# Designing a nanobody against a Bradyrhizobium HEAT repeat protein

The target is a HEAT repeat domain-containing protein from Bradyrhizobium.

Target sequence, possibly a single domain: MGKLNDADERVRCSALHTLACDRCKEGACKPEEGEVLPKAIRLLARDPDAHVRAMAIEVVGQFVHTNALAAAAVSAAQQDDENSTVRKKAGWYVPGGPIYRRTKPRLGTIGAEQSR

Starting nanobody, numbered sequentially rather than by an antibody scheme: QVQLQESGGGLVQAGGSLTLSCAVSGLTFEFFSFGWFRQAPGKEREFVAAIEAFGDTTYYTDSVKGRFTISRDNAKNTVFLQMNSLKPEDTAVYYCAARVASRSRRRMRESSAQYWGQGTQVTVSS

All structures and binding outcomes here are computed predictions, not assay measurements.

## CDR3 and its neighboring loops

The first candidate, Val100Ile/Ser112Arg, scores level with the starting nanobody, which remains the working design. In CDR3, isoleucine extends valine's contact with target Ala72 and Ala73 to Leu69, and Arg112 forms a salt bridge with target Asp80. However, binder Arg109 loses its own bridge to Asp80, and binder Gln114 its hydrogen bond to the target Ala72 backbone. Gains and losses may cancel.

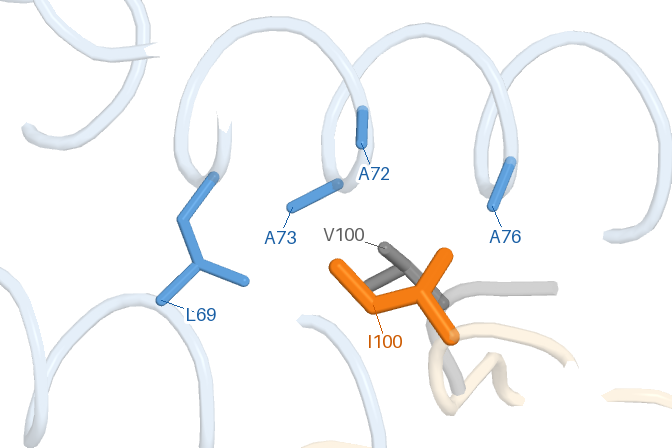
Val100Ile beside target Leu69, Ala72, Ala73 and Ala76, with the old side chain gray, the new one orange and target residues blue. Each close-up shows one of several predicted models, with close polar atoms joined by dashes; only those that persist from model to model count as bonds in the text.

Gly55Asp/Arg103Ala outperforms the working design in silico and replaces it. In CDR3, Arg103 forms a salt bridge with target Glu82 but lies close to the like-charged target Arg53. Alanine gives up the bridge while keeping the backbone hydrogen bonds to target Ala45 and Glu82 and contact with Arg53, plausibly relieving repulsion. Position 55, in CDR2, makes no steady contact before or after. Neither mutation can be credited alone.

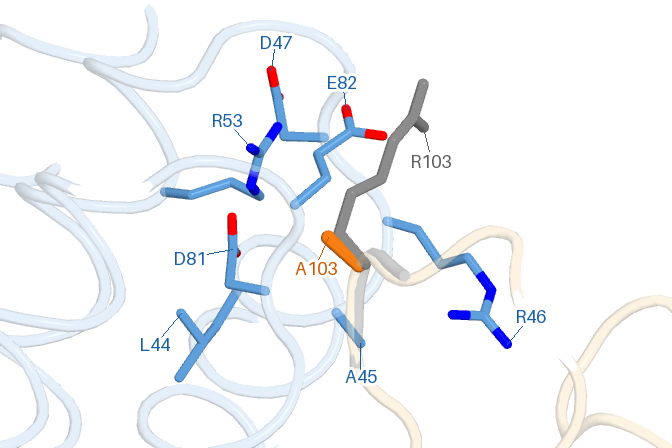
Arg103Ala with target Ala45, Arg46, Arg53 and Glu82.

Arg105Tyr, also in CDR3, is computed to be strongly unfavorable and is dropped. Arginine only grazes target Glu82, whereas tyrosine rests against it. That added contact does not explain the penalty.

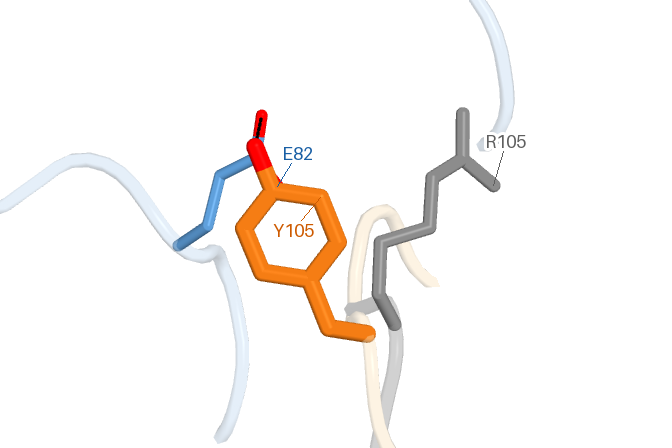
Arg105Tyr next to target Glu82.

The calculation disfavors Phe31Tyr/Glu52Lys, so the working design stands. In CDR1, tyrosine meets target Pro38, Ile41 and Leu69 just as phenylalanine does. In CDR2, lysine forfeits glutamate's salt bridge with target Arg46, and the binder Gln114 hydrogen bond also disappears. Charge reversal near an arginine is a likely cost, though a hydroxyl on the hydrophobic patch could contribute.

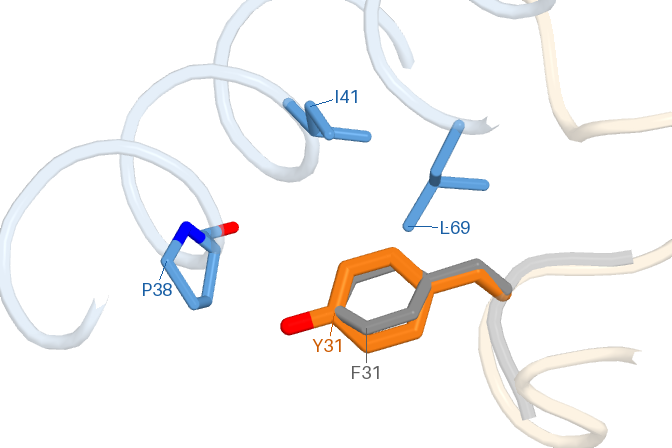
Phe31Tyr against target Pro38, Ile41 and Leu69.

Arg105Tyr/Arg109Gln is far inferior by the score and is set aside. Neither new side chain holds a steady contact, and Arg109's salt bridge to target Asp80 and hydrogen bond to the target Gln79 backbone are gone. Since Tyr105 is costly alone, the share due to Gln109 is unknown.

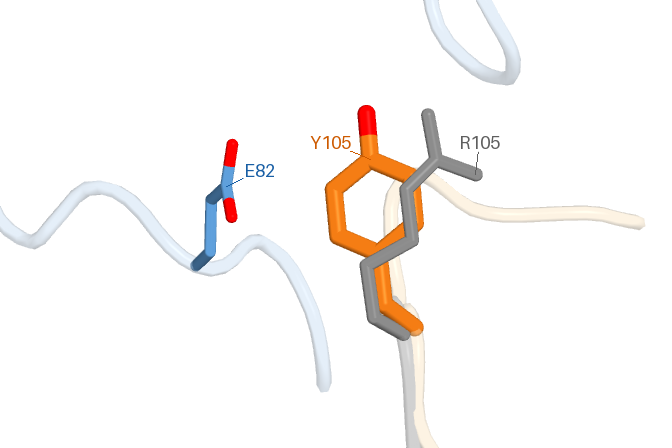
Arg105Tyr and target Glu82.

Ser102Leu/Ser111Asp underperforms heavily in silico and is not kept. Leucine retains contact with target Ala76 and reaches Asp80, but the backbone hydrogen bond to target Arg46 is lost. Binder Ala103 also loses its backbone bond to target Glu82, and binder Ser104 its contact with Asp80, suggesting that leucine crowds CDR3. Asp111 loses serine's faint contact with target Gln79 and adds negative charge near an acidic surface, another possible cause.

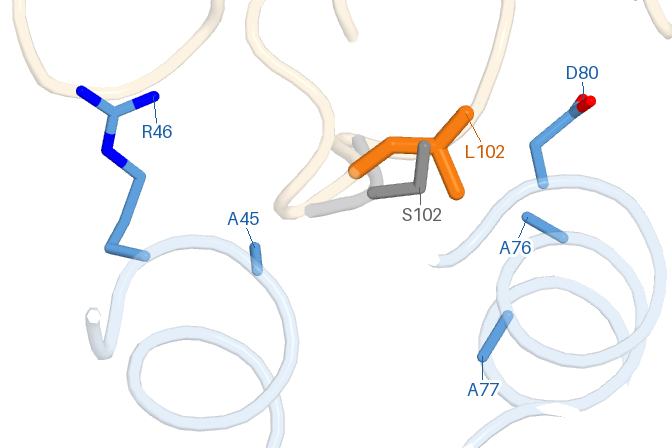
Ser102Leu among target Ala45, Arg46, Ala76 and Asp80.

## CDR2 and target Arg46

Glu52Trp is inferior by the score and is discarded. Tryptophan makes no steady contact in place of the salt bridge to target Arg46. Binder Phe54 gains contact with target Ala45, but binder Ala103 and Gln114 lose their hydrogen bonds to target Glu82 and Ala72, respectively. Together with the lysine candidate, this suggests that an acid suits position 52.

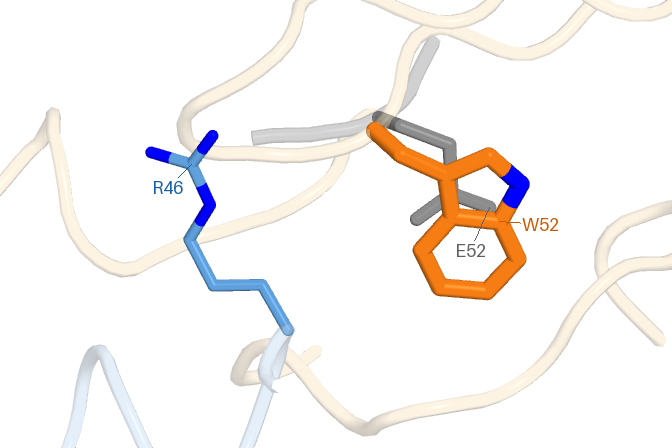
Glu52Trp near target Arg46.

Ala53Asp/Arg105Trp is strongly disfavored by the calculation and goes no further. In the working design, the Ala53 backbone hydrogen-bonds to target Arg46 and Arg105 brushes target Glu82. The candidate cannot be placed reliably on the target, so its contacts are unknown. Another aromatic at 105 is suspect, but Asp53 cannot be cleared.

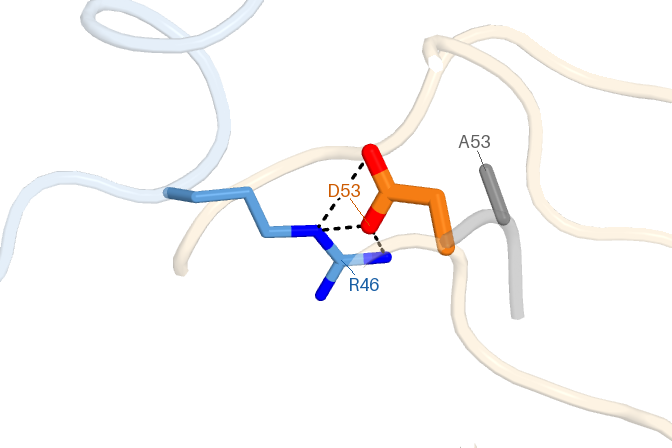
Ala53Asp near target Arg46.

## CDR3 along the target helix

Ser102Ala is computed to be favorable and joins the working design. Alanine keeps contact with target Ala76 and adds Asp80, although the backbone hydrogen bond to target Arg46 is lost. Leucine touches the same residues, so size may be the distinction: a methyl group could fill a space too tight for leucine without burying a hydroxyl.

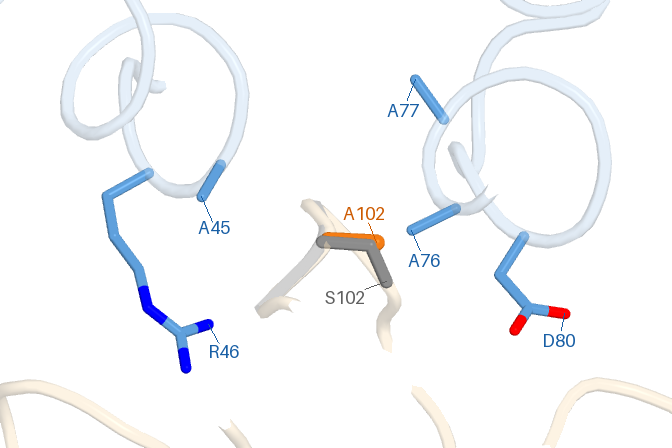
Ser102Ala with target Arg46, Ala76 and Asp80.

By the score, Val100Ala is superior, and it is carried forward. The smaller side chain lets go of target Ala73 but stays on Ala72, which binder Phe32 in CDR1 now also reaches. Trimming this position may let the neighboring loop settle against the helix, something the earlier isoleucine would not encourage.

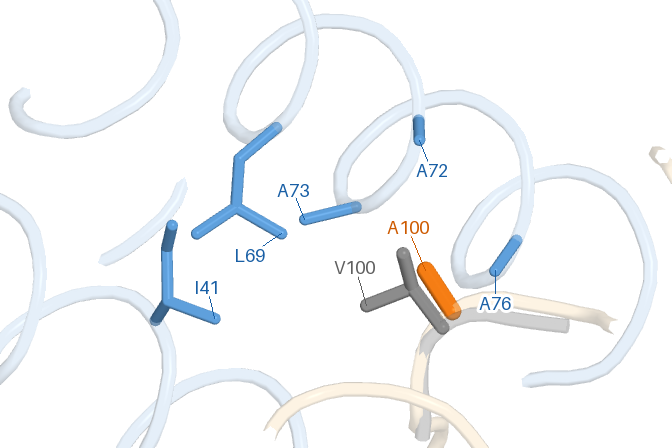
Val100Ala facing target Leu69, Ala72 and Ala73.

## The surfaces around target Asp80 and Leu69

Ser112Asp underperforms in silico, leaving the working design unchanged. Serine lies against target Gln79 and hydrogen-bonds to Asp80, whereas aspartate puts a like charge beside Asp80, probably causing repulsion. Binder Asp55, which in the working design now forms a salt bridge with target Arg46, loses that contact. New hydrogen bonds from binder Ala53, Ala102 and Ser104 evidently do not compensate.

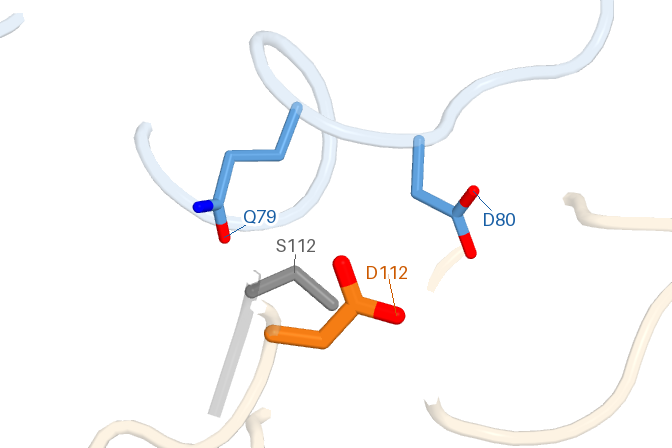
Ser112Asp beside target Gln79 and Asp80.

Phe31Asn/Ser111Leu is computed to be highly unfavorable and is rejected. Phenylalanine covers target Pro38, Ile41, Arg42 and Leu69, while the small, polar asparagine only skims that patch. Binder Thr28, Phe32 and Asp55 also lose packing contacts. Leu111 reaches target Asp80, and binder Arg99 and Ser104 gain hydrogen bonds. Lost hydrophobic burial is the likeliest cause, although both candidates that alter Ser111 fare poorly.

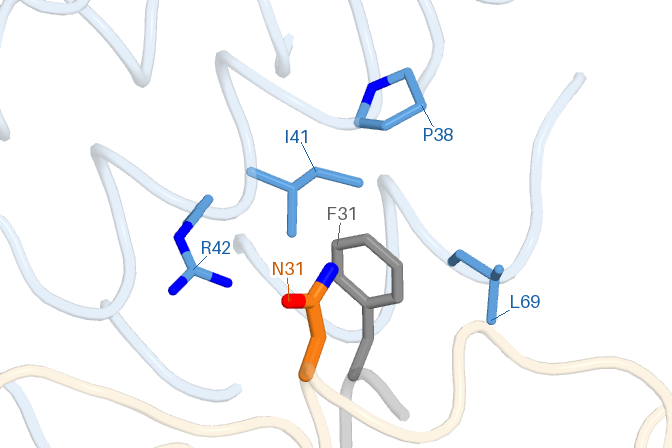
Phe31Asn at target Pro38, Ile41, Arg42 and Leu69.

## CDR3 near target Asp80 and Glu82

Ser104Phe makes essentially no difference to the score, so serine stays. Both side chains rest on target Asp80, suggesting room for a ring but little to gain from it.

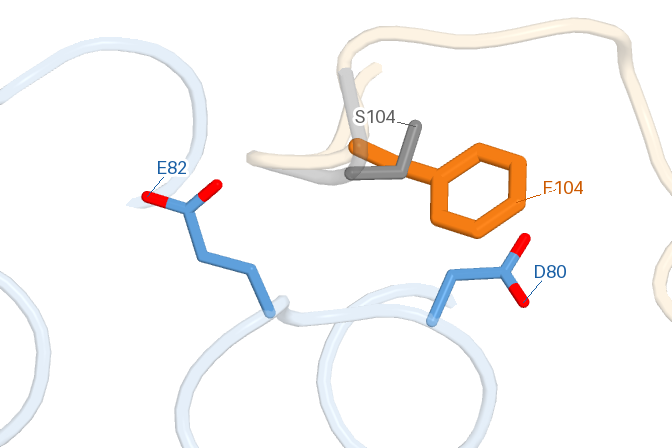
Ser104Phe near target Asp80 and Glu82.

Arg105Ser is neutral in the calculation and is not adopted. Arginine touches target Glu82 in the current working design, and serine scarcely does. The positive charge thus appears dispensable, and the earlier tyrosine penalty more likely reflects aromatic bulk or an effect on loop shape.

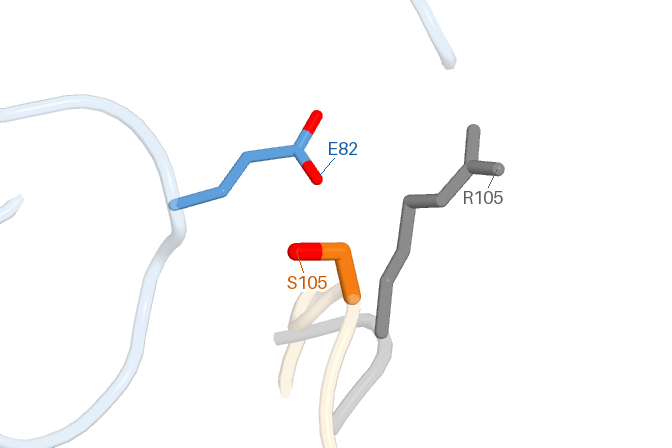
Arg105Ser next to target Glu82.

Ala103His performs on a par with the working design in silico, and alanine is retained. Histidine preserves the backbone hydrogen bonds to target Ala45 and Glu82, packs more widely across Ala45, Arg46, Arg53 and Glu82, and adds a hydrogen bond to Glu82. The shared backbone pairing seems to matter more than these additions.

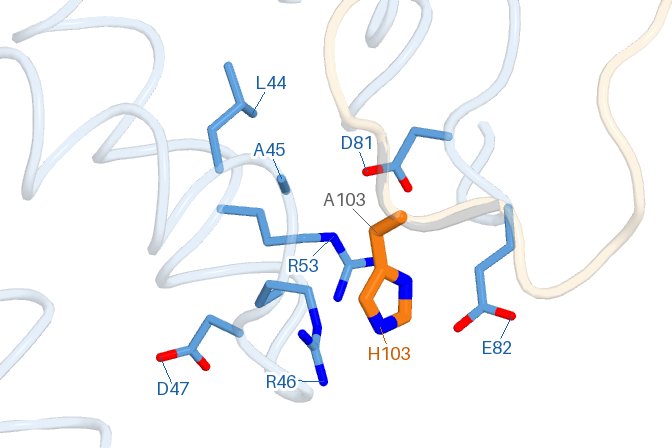
Ala103His among target Ala45, Arg46, Arg53 and Glu82.

The calculation sharply disfavors Ala102Ser/Ser112Gly, which is dropped. Ser102 hydrogen-bonds to target Arg46 and Asp80, and further hydrogen bonds appear elsewhere. Yet Gly112 abandons target Gln79 and Asp80, binder Asp55 loses its salt bridge to Arg46, and binder Arg99 leaves target Ala76. Undoing a favorable mutation probably accounts for part of the decline, and glycine may loosen the loop.

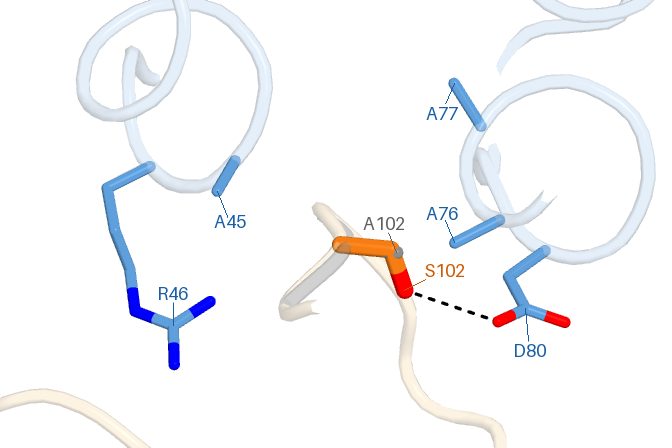
Ala102Ser with target Arg46, Ala76 and Asp80.

Arg99Phe/Ser104Gly is markedly inferior by the score and is not taken up. Arg99 lies on target Ala76 and forms a salt bridge with Asp80, while phenylalanine finds no steady partner. Gly104 leaves Asp80 and only brushes target Glu82, and binder Phe32, Asp55 and Gln114 lose contacts too. The missing salt bridge is a plausible cause, but glycine's flexibility may share the blame.

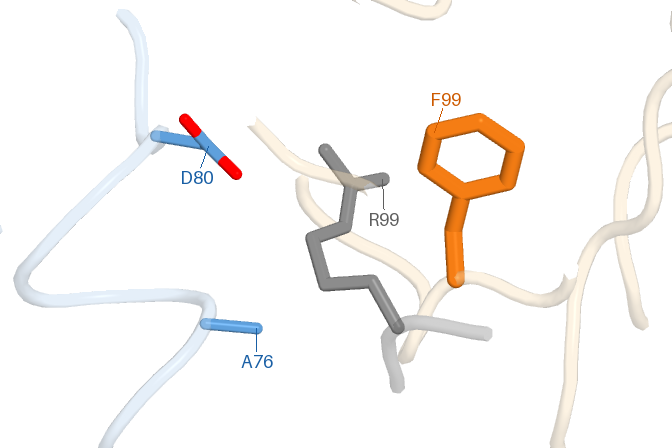
Arg99Phe near target Ala76 and Asp80.

## What the target favors

The best design overall carries Gly55Asp/Val100Ala/Ser102Ala/Arg103Ala. It far outperforms the starting nanobody in silico, and its interface is predicted with confidence.

Final sequence: QVQLQESGGGLVQAGGSLTLSCAVSGLTFEFFSFGWFRQAPGKEREFVAAIEAFDDTTYYTDSVKGRFTISRDNAKNTVFLQMNSLKPEDTAVYYCAARAAAASRRRMRESSAQYWGQGTQVTVSS

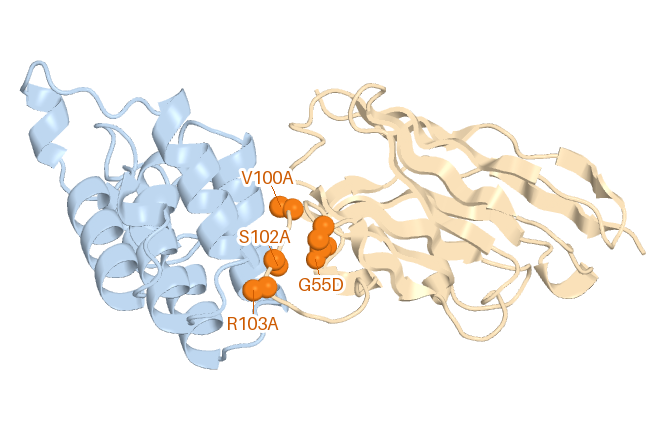
The final complex, with the target pale blue, the binder pale orange and side chains that differ from the start as orange spheres.

The predictions favor small side chains at the center of CDR3. Binder Ala100 and Ala102 sit against target Ala72 and Ala76, and each improves the score on its own. Position 103 contributes backbone hydrogen bonds to target Ala45 and Glu82, with alanine or histidine serving equally well.

Around this center, the predictions favor hydrophobic cover and complementary charge. Binder Phe31 covers target Pro38, Ile41, Arg42 and Leu69, assisted at Leu69 by binder Thr28 and Phe32. Binder Phe54 lies on target Arg42 and Arg46, and acidic CDR2 residues suit Arg46: Glu52 pairs with it in earlier models, Asp55 in the final one. Target Asp80 takes salt bridges from binder Arg99 and Arg109 and a hydrogen bond from Ser112, while binder Gln114 holds the target Ala72 backbone.

The calculation argues against tyrosine at binder position 105, an acid at 112 and replacing Glu52. Paired mutations also caution, less conclusively, against bulk at 102, a small polar residue at 31, tryptophan at 105 and removing the arginines that face target Asp80. Extra contacts alone, as at positions 103 and 105, bring no gain in predicted binding.